The starting design is an antibody Fv modelled against the MscS C-terminal domain-containing protein, a mechanosensitive ion channel protein from the Bacteroidota/Chlorobiota group.

Target: MLPEQRIRVELEIGVAYGIDLERATALLMEIIQKSDRVVPEPTPEVNVASLGDNAVVLQVLVWIDAPRGKRAVRDVIYRRALTRFAKADIEIPFPQRVVQMTDGTQSREE

Starting design: VH: EVQLQQSGAELVRPGASVKLSCTASGFTSDLESAHWVKQRPEQGLEWIGRIFPNIGYTRYAPKFQDKATITADTSSNTAYLQLSSLTSEDTAVYYCTRLDLLKDDREEYWGQGTTLTVSS VL: DIQMTQTTSSLSASLGDRVTISCRASQDIFNQLNWYQQKPDGTVKLLIYYAKKLYSGVPSRFSGSGSGTDYSLTISNLEQEDIATYFCQQSFNQYETFGGGTKVEIK

Co-folded model of the target and the binder:
């Protein structure tokens, strides 16, 4: 059996159709490189996992040595991705928001 | 100006291994990818794989998973392609390319190619 | 695995002609398509990326079009230096597959 302390952490990040997927991948690799808890082996992965209604879903696989670090690693990668994608003009699409209205009045958040 | 210099032509026997090199001169970013591309005589281009040299992460086309090993030495700005268990099917020109996708504009550079001849 | 098909392997045209080269992907690649030129001496250059964006230093007679699975490269005014083989390449998934190439010759 290989060391049992290396835990796979999986994330999904949606990006808009038509954006530069190679650039999005490179930014995610940079974020992973700068993550102290991520081990270099097994090698991290960034894959197109699925095609959603309004997003290309990227799957990120990374490995960590500490089983209690999953949540922290996931949070750091998500927060850094939001910041870096915004600066690079890589749109993370939001689902169309349905404002719950009982009377059909004008939405305030369109 | 970024330039890619590839190692010289190789003549090798079947069953041997070879390691080709590609050295970048000029500025490179903190994170870029290096790719290797194969072209057999009078045929098209085949993508072998890539490496992100600063972090060592690699990806290979399935056809080359057991044939090719891509490595890098960041201190010398050099990427390597090692080919194992050579056969006549490995006779080709091998190109390296370097991409920097973190800048606002795409930057892509190609080496001159390295000819590998595998002869019995 | 994504297959990239250039059904025309070779074409002949006259100087000044408008030449169109086609490329078809086996699935939607959402404009993640590049065009490369390989000169007879083996030199390879990027022409077009993201289906339609002209790479720096490339003459404006080159243009890209298409979407979905069907893409094209157009040379609006064929010049002698445009004798080359043209390859499409998808960059949608992790394997970055090339098409088989289309050789352009002068009649």
């Amino acid at each position: 059996m290989l060391p049992e302390q290396r835990i796979r952490v999986e994330l999904e990040i949606g990006v808009a159709y038509g954006i530069d997927l190679e650039r999005a991948t490179a930014l995610l690799m940079e974020i992973i490189q700068k993550s102290d808890r991520v081990v270099p082996e097994p090698t991290p992965e960034v894959n197109v996992a699925s095609l959603g209604d309004n997003a290309v879903v990227l799957q990120v696989l990374v490995w960590i040595d500490a089983p209690r670090g999953k949540r922290a690693v996931r949070d750091v990668i998500y927060r850094r991705a939001l910041t870096r994608f915004a600066k690079a003009d890589i749109e993370i699409p939001f689902p169309q928001r349905v404002v719950q209205m009982t009377d059909g009045t004008q939405s305030r958040e369109e | 100006e970024v330039q890619l210099q590839q190692s010289g032509a190789e003549l090798v026997r079947p069953g041997a291994s070879v390691k080709l090199s590609c050295t970048a001169s000029g500025f490179t970013s903190d994170l870029e990818s290096a790719h290797w591309v194969k072209q057999r005589p009078e045929q098209g281009l085949e993508w072998i794989g890539r490496i992100f040299p600063n972090i060592g992460y690699t990806r290979y086309a399935p056809k080359f998973q057991d044939k090719a090993t891509i490595t890098a030495d960041t201190s010398s700005n050099t990427a390597y392609l090692q080919l194992s268990s050579l056969t006549s099917e490995d006779t080709a020109v091998y190109y390296c390319t370097r991409l920097d996708l973190l800048k606002d504009d795409r930057e892509e550079y190609w080496g001159q190619g390295t000819t590998l001849t595998v002869s019995s | 695995d994504i297959q990239m098909t250039q059904t025309t392997s070779s074409l002949s045209a006259s100087l000044g002609d408008r030449v169109t080269i086609s490329c078809r992907a086996s699935q939607d690649i959402f404009n993640q398509l590049n065009w490369y030129q390989q000169k007879p001496d083996g030199t390879v250059k990027l022409l077009i990326y993201y289906a339609k964006k002209l790479y720096s230093g490339v003459p404006s007679r080159f243009s890209g079009s298409g979407s979905g699975t069907d893409y094209s490269l157009t040379i609006s005014n064929l010049e002698q230096e445009d004798i080359a083989t043209y390859f499409c390449q998808q960059s949608f998934n992790q394997y970055e597959t090339f098409g088989g190439g289309t050789k352009v010759e002068i009649k």

Binder residues carry H: or L: for the heavy or light chain and are numbered sequentially along each; target residues have no prefix. Structures and outcomes alike are computed, with no measurement behind them.

The Fv straddles a target helix. In CDR-H2, H:Phe52, H:Ile55 and H:Tyr57 cover Met29 and its neighbours, while H:Arg59 hydrogen-bonds to Asn47 on a strand. CDR-H3 lies along Glu22, Arg23, Ala26 and Leu27. The light chain meets the loop from Tyr17 to Asp20, along with Leu21, Glu22, Val48 and Leu51. This design is the first reference, and each variant is built on and compared with the reference of the moment.

H:Arg59→His with H:Leu101→His gives a large predicted loss. The arginine bonded to Asn47, and the leucine, in CDR-H3, lay against Glu22 and Arg23. Histidine is shorter than the first and more polar than the second, but the variant has no reliable placement, so neither explanation can be checked.

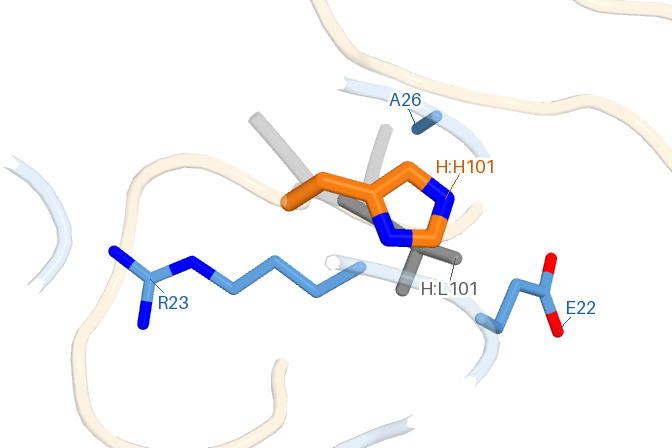
H:Leu101→His near Glu22, Arg23 and Ala26, with the old side chain gray, the new one orange and target residues blue. In every panel, a dashed line is a polar contact in that particular model; some don't hold up in repeat predictions, and the text doesn't count them.

Pairing H:Arg59→His with L:Gln32→Ile also brings a large predicted loss. In CDR-L1, the glutamine hydrogen-bonded to the backbone of Ile19 and Leu21, which an isoleucine side chain cannot do. Two polar anchors are altered together, and the model again finds no convincing pose.

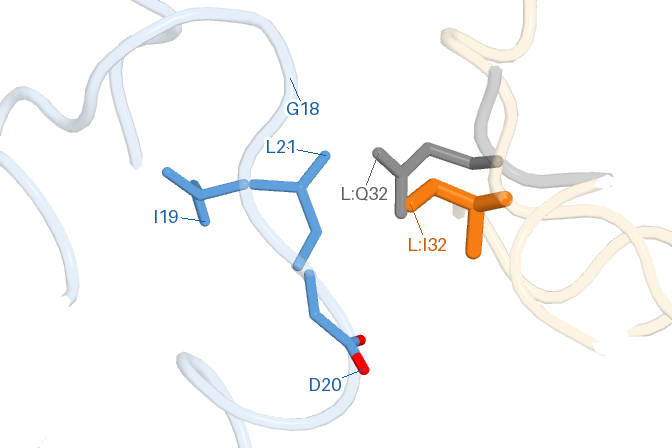
L:Gln32→Ile beside Gly18, Ile19, Asp20 and Leu21.

A large predicted loss follows H:Leu99→Asn with L:Phe30→Glu. The CDR-H3 leucine only grazed Glu22, whereas the CDR-L1 phenylalanine rested on Tyr17 and Leu51. A charge may be unwelcome on that nonpolar patch, though the pose is too uncertain to tell.

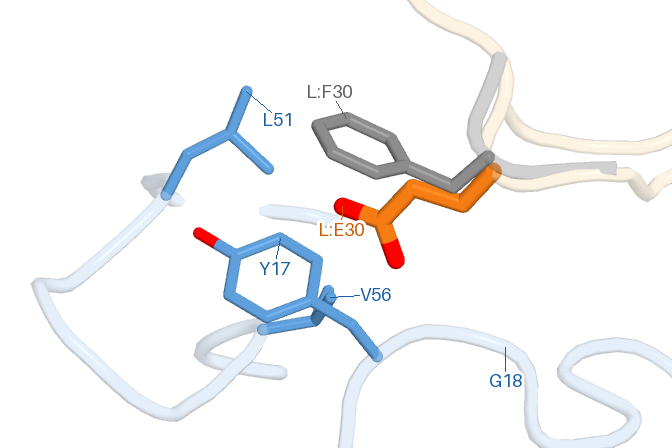
L:Phe30→Glu near Tyr17, Gly18, Leu51 and Val56, with the variant laid onto the earlier pose.

H:Asn54→Asp with H:Lys103→Gly produces a predicted loss. Position 54 in CDR-H2 goes from brushing Gln33 to a salt bridge with Arg37, and the backbone of position 103 in CDR-H3 bonds to Arg80 instead of Arg23. The Fv now sits differently, so the new bridge belongs to another, less favored arrangement.

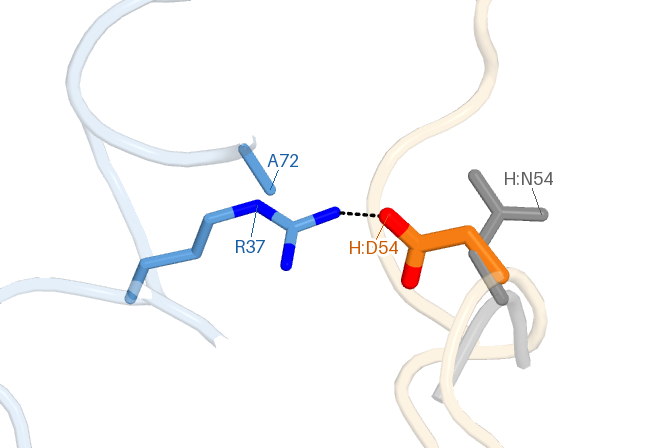
H:Asn54→Asp with Arg37 and Ala72, the old binder laid onto the new pose.

H:Asp104→Asn with L:Glu96→Lys yields a predicted gain. In CDR-H3, the salt bridge from position 104 to Arg23 becomes a hydrogen bond. In CDR-L3, a glutamate that sat close to the equally negative Glu22 becomes a lysine that pairs with it. Turning repulsion into attraction is the likeliest explanation, although neither substitution is tested alone. Both are carried into the new reference.

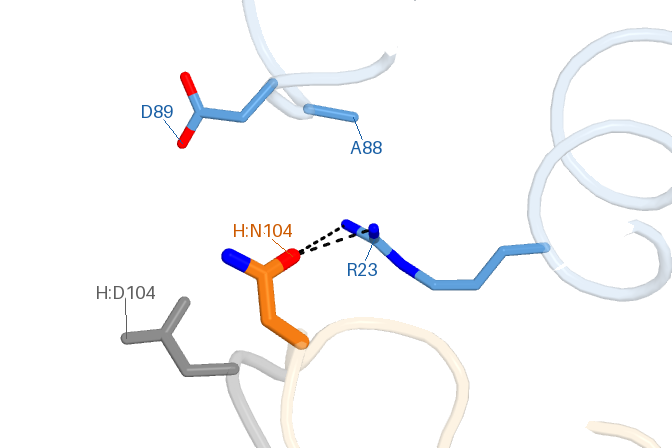
H:Asp104→Asn near Arg23, Ala88 and Asp89, the old binder laid onto the new pose.

For H:Ser33→Gly with L:Tyr50→His, the result is a predicted loss. Glycine removes a CDR-H1 hydrogen bond to Glu22, and H:His35 loses its bond to that residue too. In CDR-L2, the tyrosine's contacts with Asp20 give way to histidine contacts with Gly18 and Ile19. H:Leu102 also displaces H:Leu31 on Ala26 and Leu27, suggesting that the heavy-chain loops have resettled.

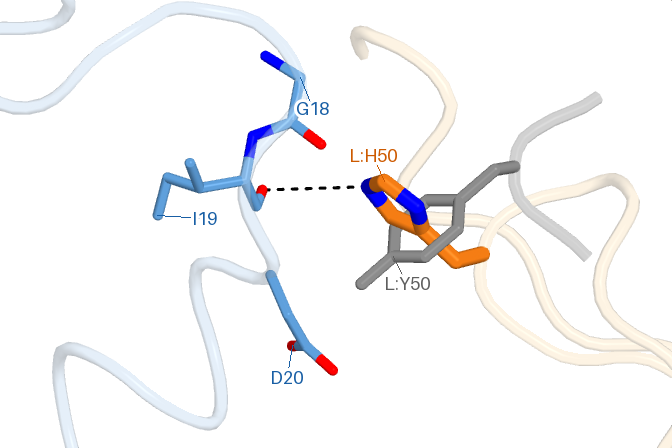
L:Tyr50→His beside Gly18, Ile19 and Asp20.

Combining H:Ser33→Gly with H:Leu102→Tyr causes a large predicted loss. The serine's bond to Glu22 again disappears. Position 102 in CDR-H3 gives up a backbone bond to Arg23 and lays its new ring on Glu30, while H:Ile55 leaves Glu30 and H:Leu31 leaves Ala26 and Leu27. The bulkier residue may be crowding its neighbours off the helix.

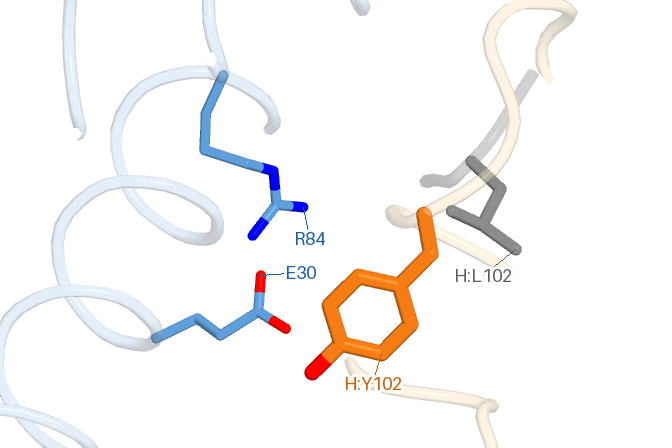
H:Leu102→Tyr with Glu30 and Arg84.

H:Ser33→Asn with H:Tyr57→Phe comes out as a large predicted loss. Asparagine, though polar, does not keep the bond to Glu22. Phenylalanine stays on Met29, Thr43 and Pro44, exchanging Gln33 for Ile32 and Pro40. The pose shifts, and H:Leu31 and H:His35 lose their holds on the helix, so even modest chemical changes can apparently disturb the wider fit.

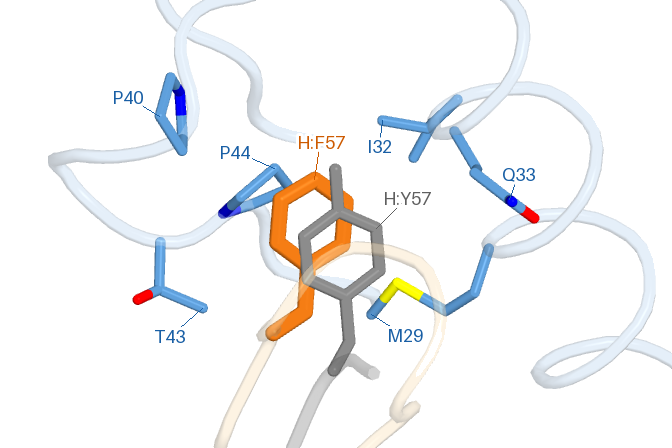
H:Tyr57→Phe among Met29, Ile32, Gln33, Pro40, Thr43 and Pro44.

With H:Arg59→Met and H:Leu101→Glu, there is a large predicted loss. Methionine cannot reproduce the arginine's bonds to Asn47 and the Val46 backbone, and glutamate puts a negative charge where leucine lay against Glu22. Either could be costly, but no dependable pose emerges.

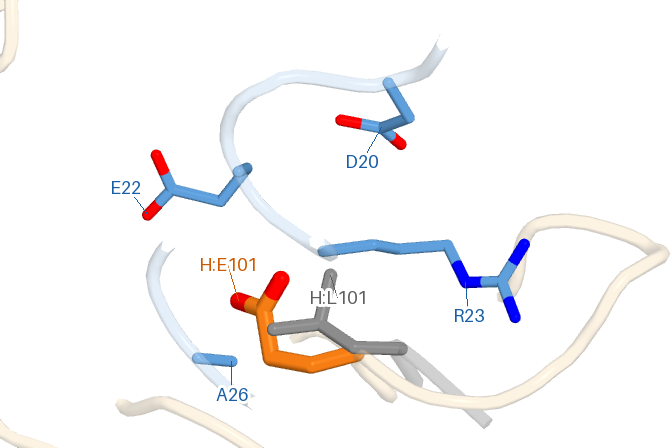
H:Leu101→Glu near Asp20, Glu22, Arg23 and Ala26.

H:Leu31→Phe with H:Leu102→Tyr leads to a large predicted loss. In CDR-H1, leucine fitted against Ala26 and Leu27, whereas phenylalanine finds no stable contact. The tyrosine again moves onto Glu30, its backbone bonding to Arg84 in place of Arg23, and H:Ser33 loses Glu22. This stretch of helix may lack room for the added rings.

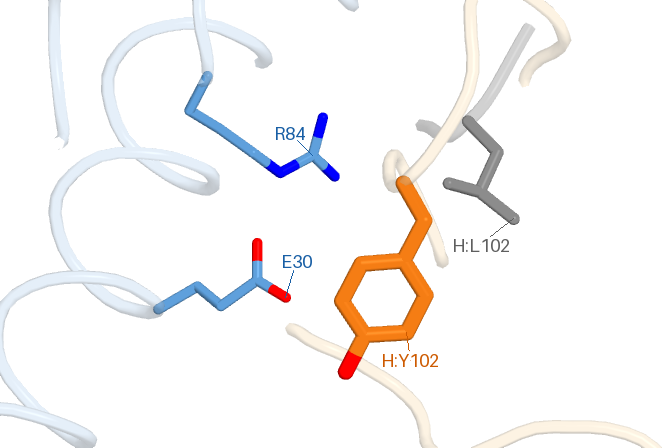
H:Leu102→Tyr beside Glu30 and Arg84.

A predicted loss accompanies H:Arg50→His with H:Leu99→Gln. Both original residues lay at the fringe of Glu22. Now the CDR-H2 histidine hydrogen-bonds to Glu22 and the glutamine to Asp20, while H:Tyr57 loses Gln33. The contacts do not explain the outcome well, though removing a positive charge near an acidic residue could contribute.

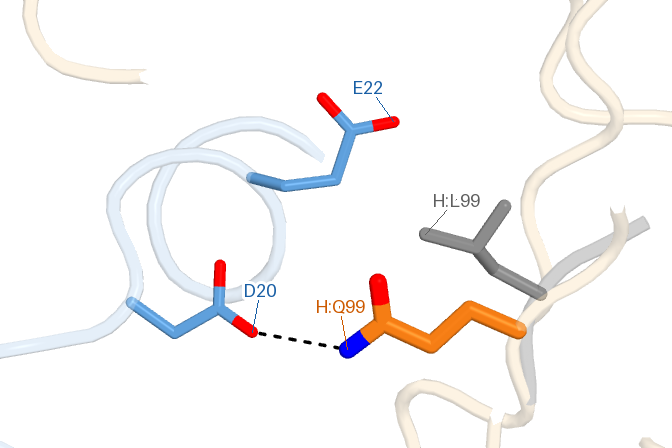
H:Leu99→Gln with Asp20 and Glu22.

H:Thr58→Arg with L:Tyr50→His leaves the prediction essentially unchanged. Neither residue at position 58 in CDR-H2 holds a steady contact. The histidine still touches Asp20 but lacks the tyrosine's hydrogen bonds, and a new salt bridge from H:Arg106 to Asp20 may compensate. Since histidine is tolerated here, the earlier loss involving it may owe more to H:Ser33→Gly. The reference stays.

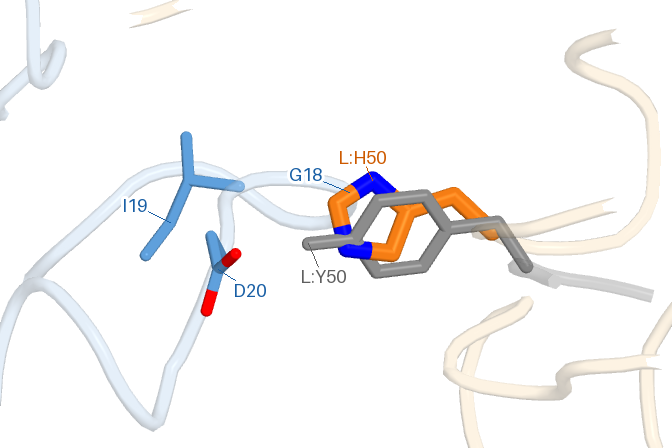
L:Tyr50→His near Gly18, Ile19 and Asp20.

H:Phe52→Leu with H:Tyr57→Arg results in a predicted loss. The phenylalanine spanned Thr25, Ala26 and Met29, but leucine reaches only Ala26. Arginine bonds to Gln33 and retains Pro44, yet lets go of Met29 and Thr43. Both rings have thus left Met29, and a polar bond seems a poor substitute for covering this hydrophobic side chain.

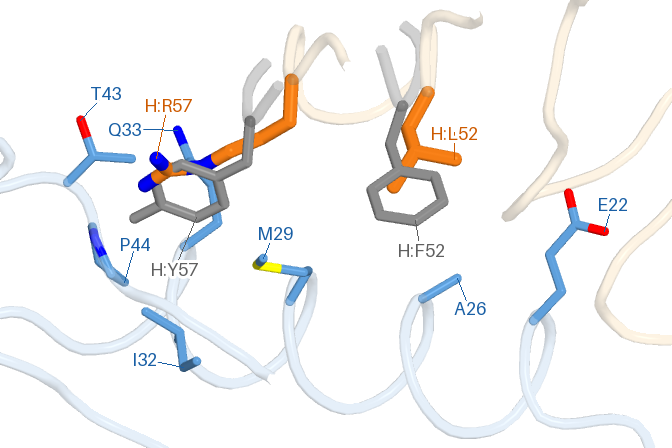
H:Tyr57→Arg and H:Phe52→Leu with Glu22, Ala26, Met29, Ile32, Gln33, Thr43 and Pro44.

H:Asn104→Thr with L:Phe30→Asn earns a predicted gain. Threonine drops the hydrogen bond to Arg23 and only skims Arg23 and Ala88. Asparagine keeps contact with Tyr17 and Leu51, so a ring appears unnecessary there. H:Arg106 gains a salt bridge to Asp20, but the same bridge appeared in a variant that made no difference, so the cause remains unclear. Both substitutions enter the reference.

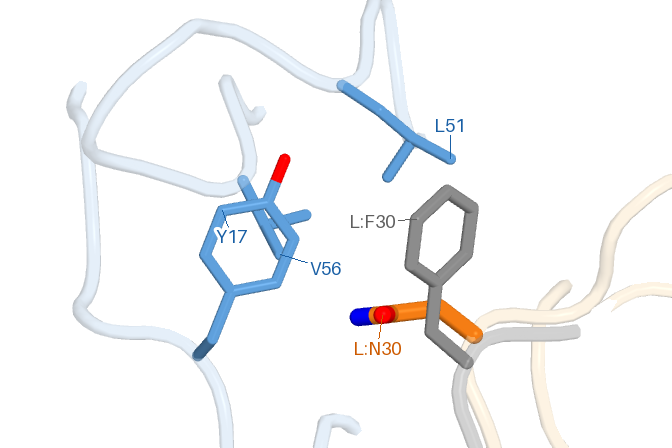
L:Phe30→Asn against Tyr17, Leu51 and Val56.

From H:Leu101→Trp with L:Phe92→Leu comes a predicted gain. Tryptophan gives up a backbone bond to Arg23 but extends the packing from Glu22 and Arg23 to Ala26, plausibly because its broad face covers more helix. The CDR-L3 leucine keeps Val48 and releases Leu51. H:Thr58 gains a backbone bond to Thr43, H:Arg59 bonds to Asn47, and H:Arg106 bridges to Glu22, while H:Ser33 and H:His35 lose their bonds to Glu22. This variant becomes the reference.

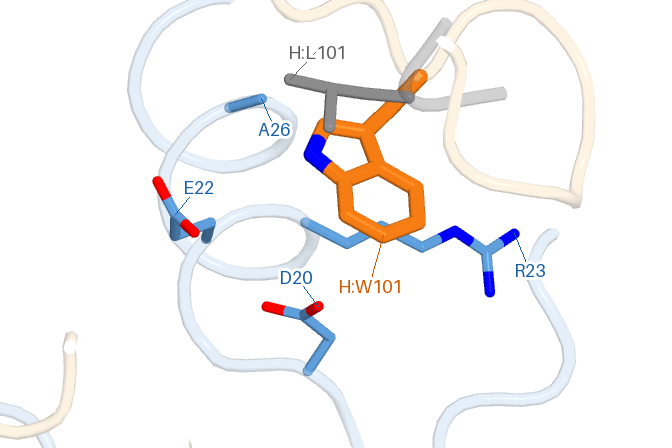
H:Leu101→Trp with Asp20, Glu22, Arg23 and Ala26.

H:Arg50→Thr with H:Trp101→Tyr shows a large predicted loss. Tyrosine covers the same three residues as tryptophan and even restores the backbone bond to Arg23. The arginine only brushed Thr25 and Met29, and threonine makes no lasting contact, but H:Phe52 also loses Met29 and H:Thr58 loses Thr43. H:Arg50 may help position CDR-H2, although the smaller ring at 101 could share the blame.

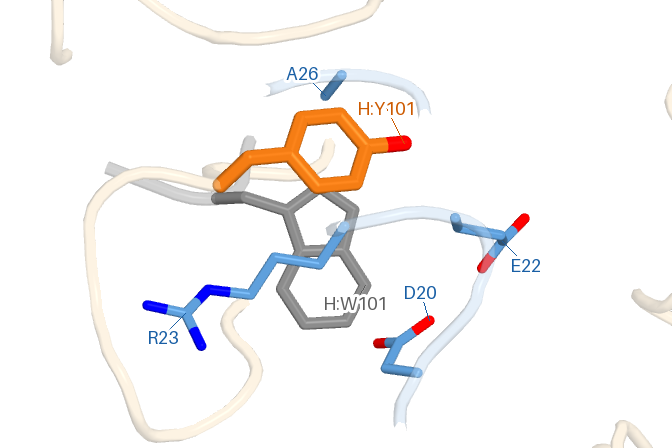
H:Trp101→Tyr near Asp20, Glu22, Arg23 and Ala26.

H:Leu31→Thr with L:Gln94→Arg incurs a large predicted loss. The shorter threonine keeps Ala26 and Glu30 but misses Leu27. In CDR-L3, glutamine lay against Thr25 and hydrogen-bonded to it, whereas arginine merely grazes Asn47. The H:Thr58 bond to Thr43 goes too, so the loss may be spread over both chains.

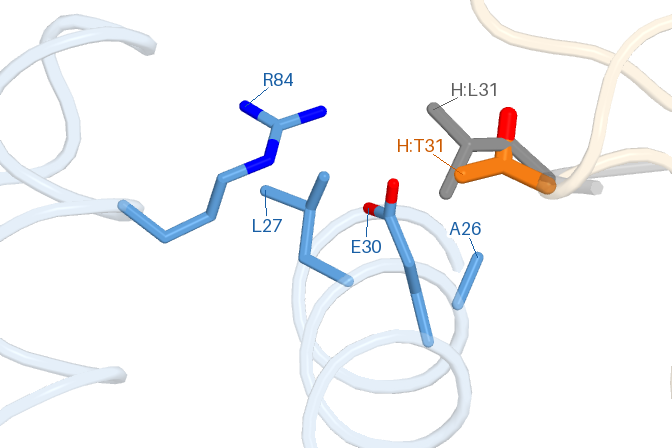
H:Leu31→Thr beside Ala26, Leu27, Glu30 and Arg84.

The best design overall is the reference carrying H:Leu101→Trp, H:Asp104→Thr (by way of asparagine), L:Phe30→Asn, L:Phe92→Leu and L:Glu96→Lys. It shows a large predicted gain over the start, and its interface is modelled with confidence.

Final design: VH: EVQLQQSGAELVRPGASVKLSCTASGFTSDLESAHWVKQRPEQGLEWIGRIFPNIGYTRYAPKFQDKATITADTSSNTAYLQLSSLTSEDTAVYYCTRLDWLKTDREEYWGQGTTLTVSS VL: DIQMTQTTSSLSASLGDRVTISCRASQDINNQLNWYQQKPDGTVKLLIYYAKKLYSGVPSRFSGSGSGTDYSLTISNLEQEDIATYFCQQSLNQYKTFGGGTKVEIK

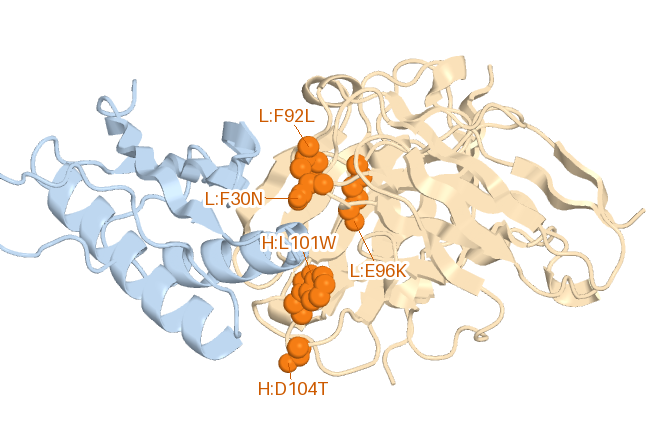
The whole final complex, with the target pale blue, the binder pale orange and side chains that differ from the start as orange spheres.

Because substitutions came in pairs, preferences at single positions are inferences. The predictions favor positive charge facing the target's Glu22 and Asp20, supplied by L:Lys96 and H:Arg106. Along the helix they favor fitted hydrophobic cover: H:Trp101 over Glu22, Arg23 and Ala26, H:Leu31 on Ala26 and Leu27, and the rings of H:Phe52 and H:Tyr57 on Met29. Around this core they favor hydrogen-bonding side chains, with H:Arg59 reaching Val46 and Asn47, L:Gln32 the backbone of Ile19 and Leu21, and L:Gln94 Thr25. Smaller neutral residues suffice at H:104, L:30 and L:92.

The predictions weigh against acidic side chains near Glu22 or on the Tyr17 and Leu51 patch, extra aromatic bulk at H:31 and H:102, and uncovering Met29. They also favor keeping H:Ser33 and H:Arg50, since every variant that replaced either showed a predicted loss, even though neither makes a prominent contact in the final model.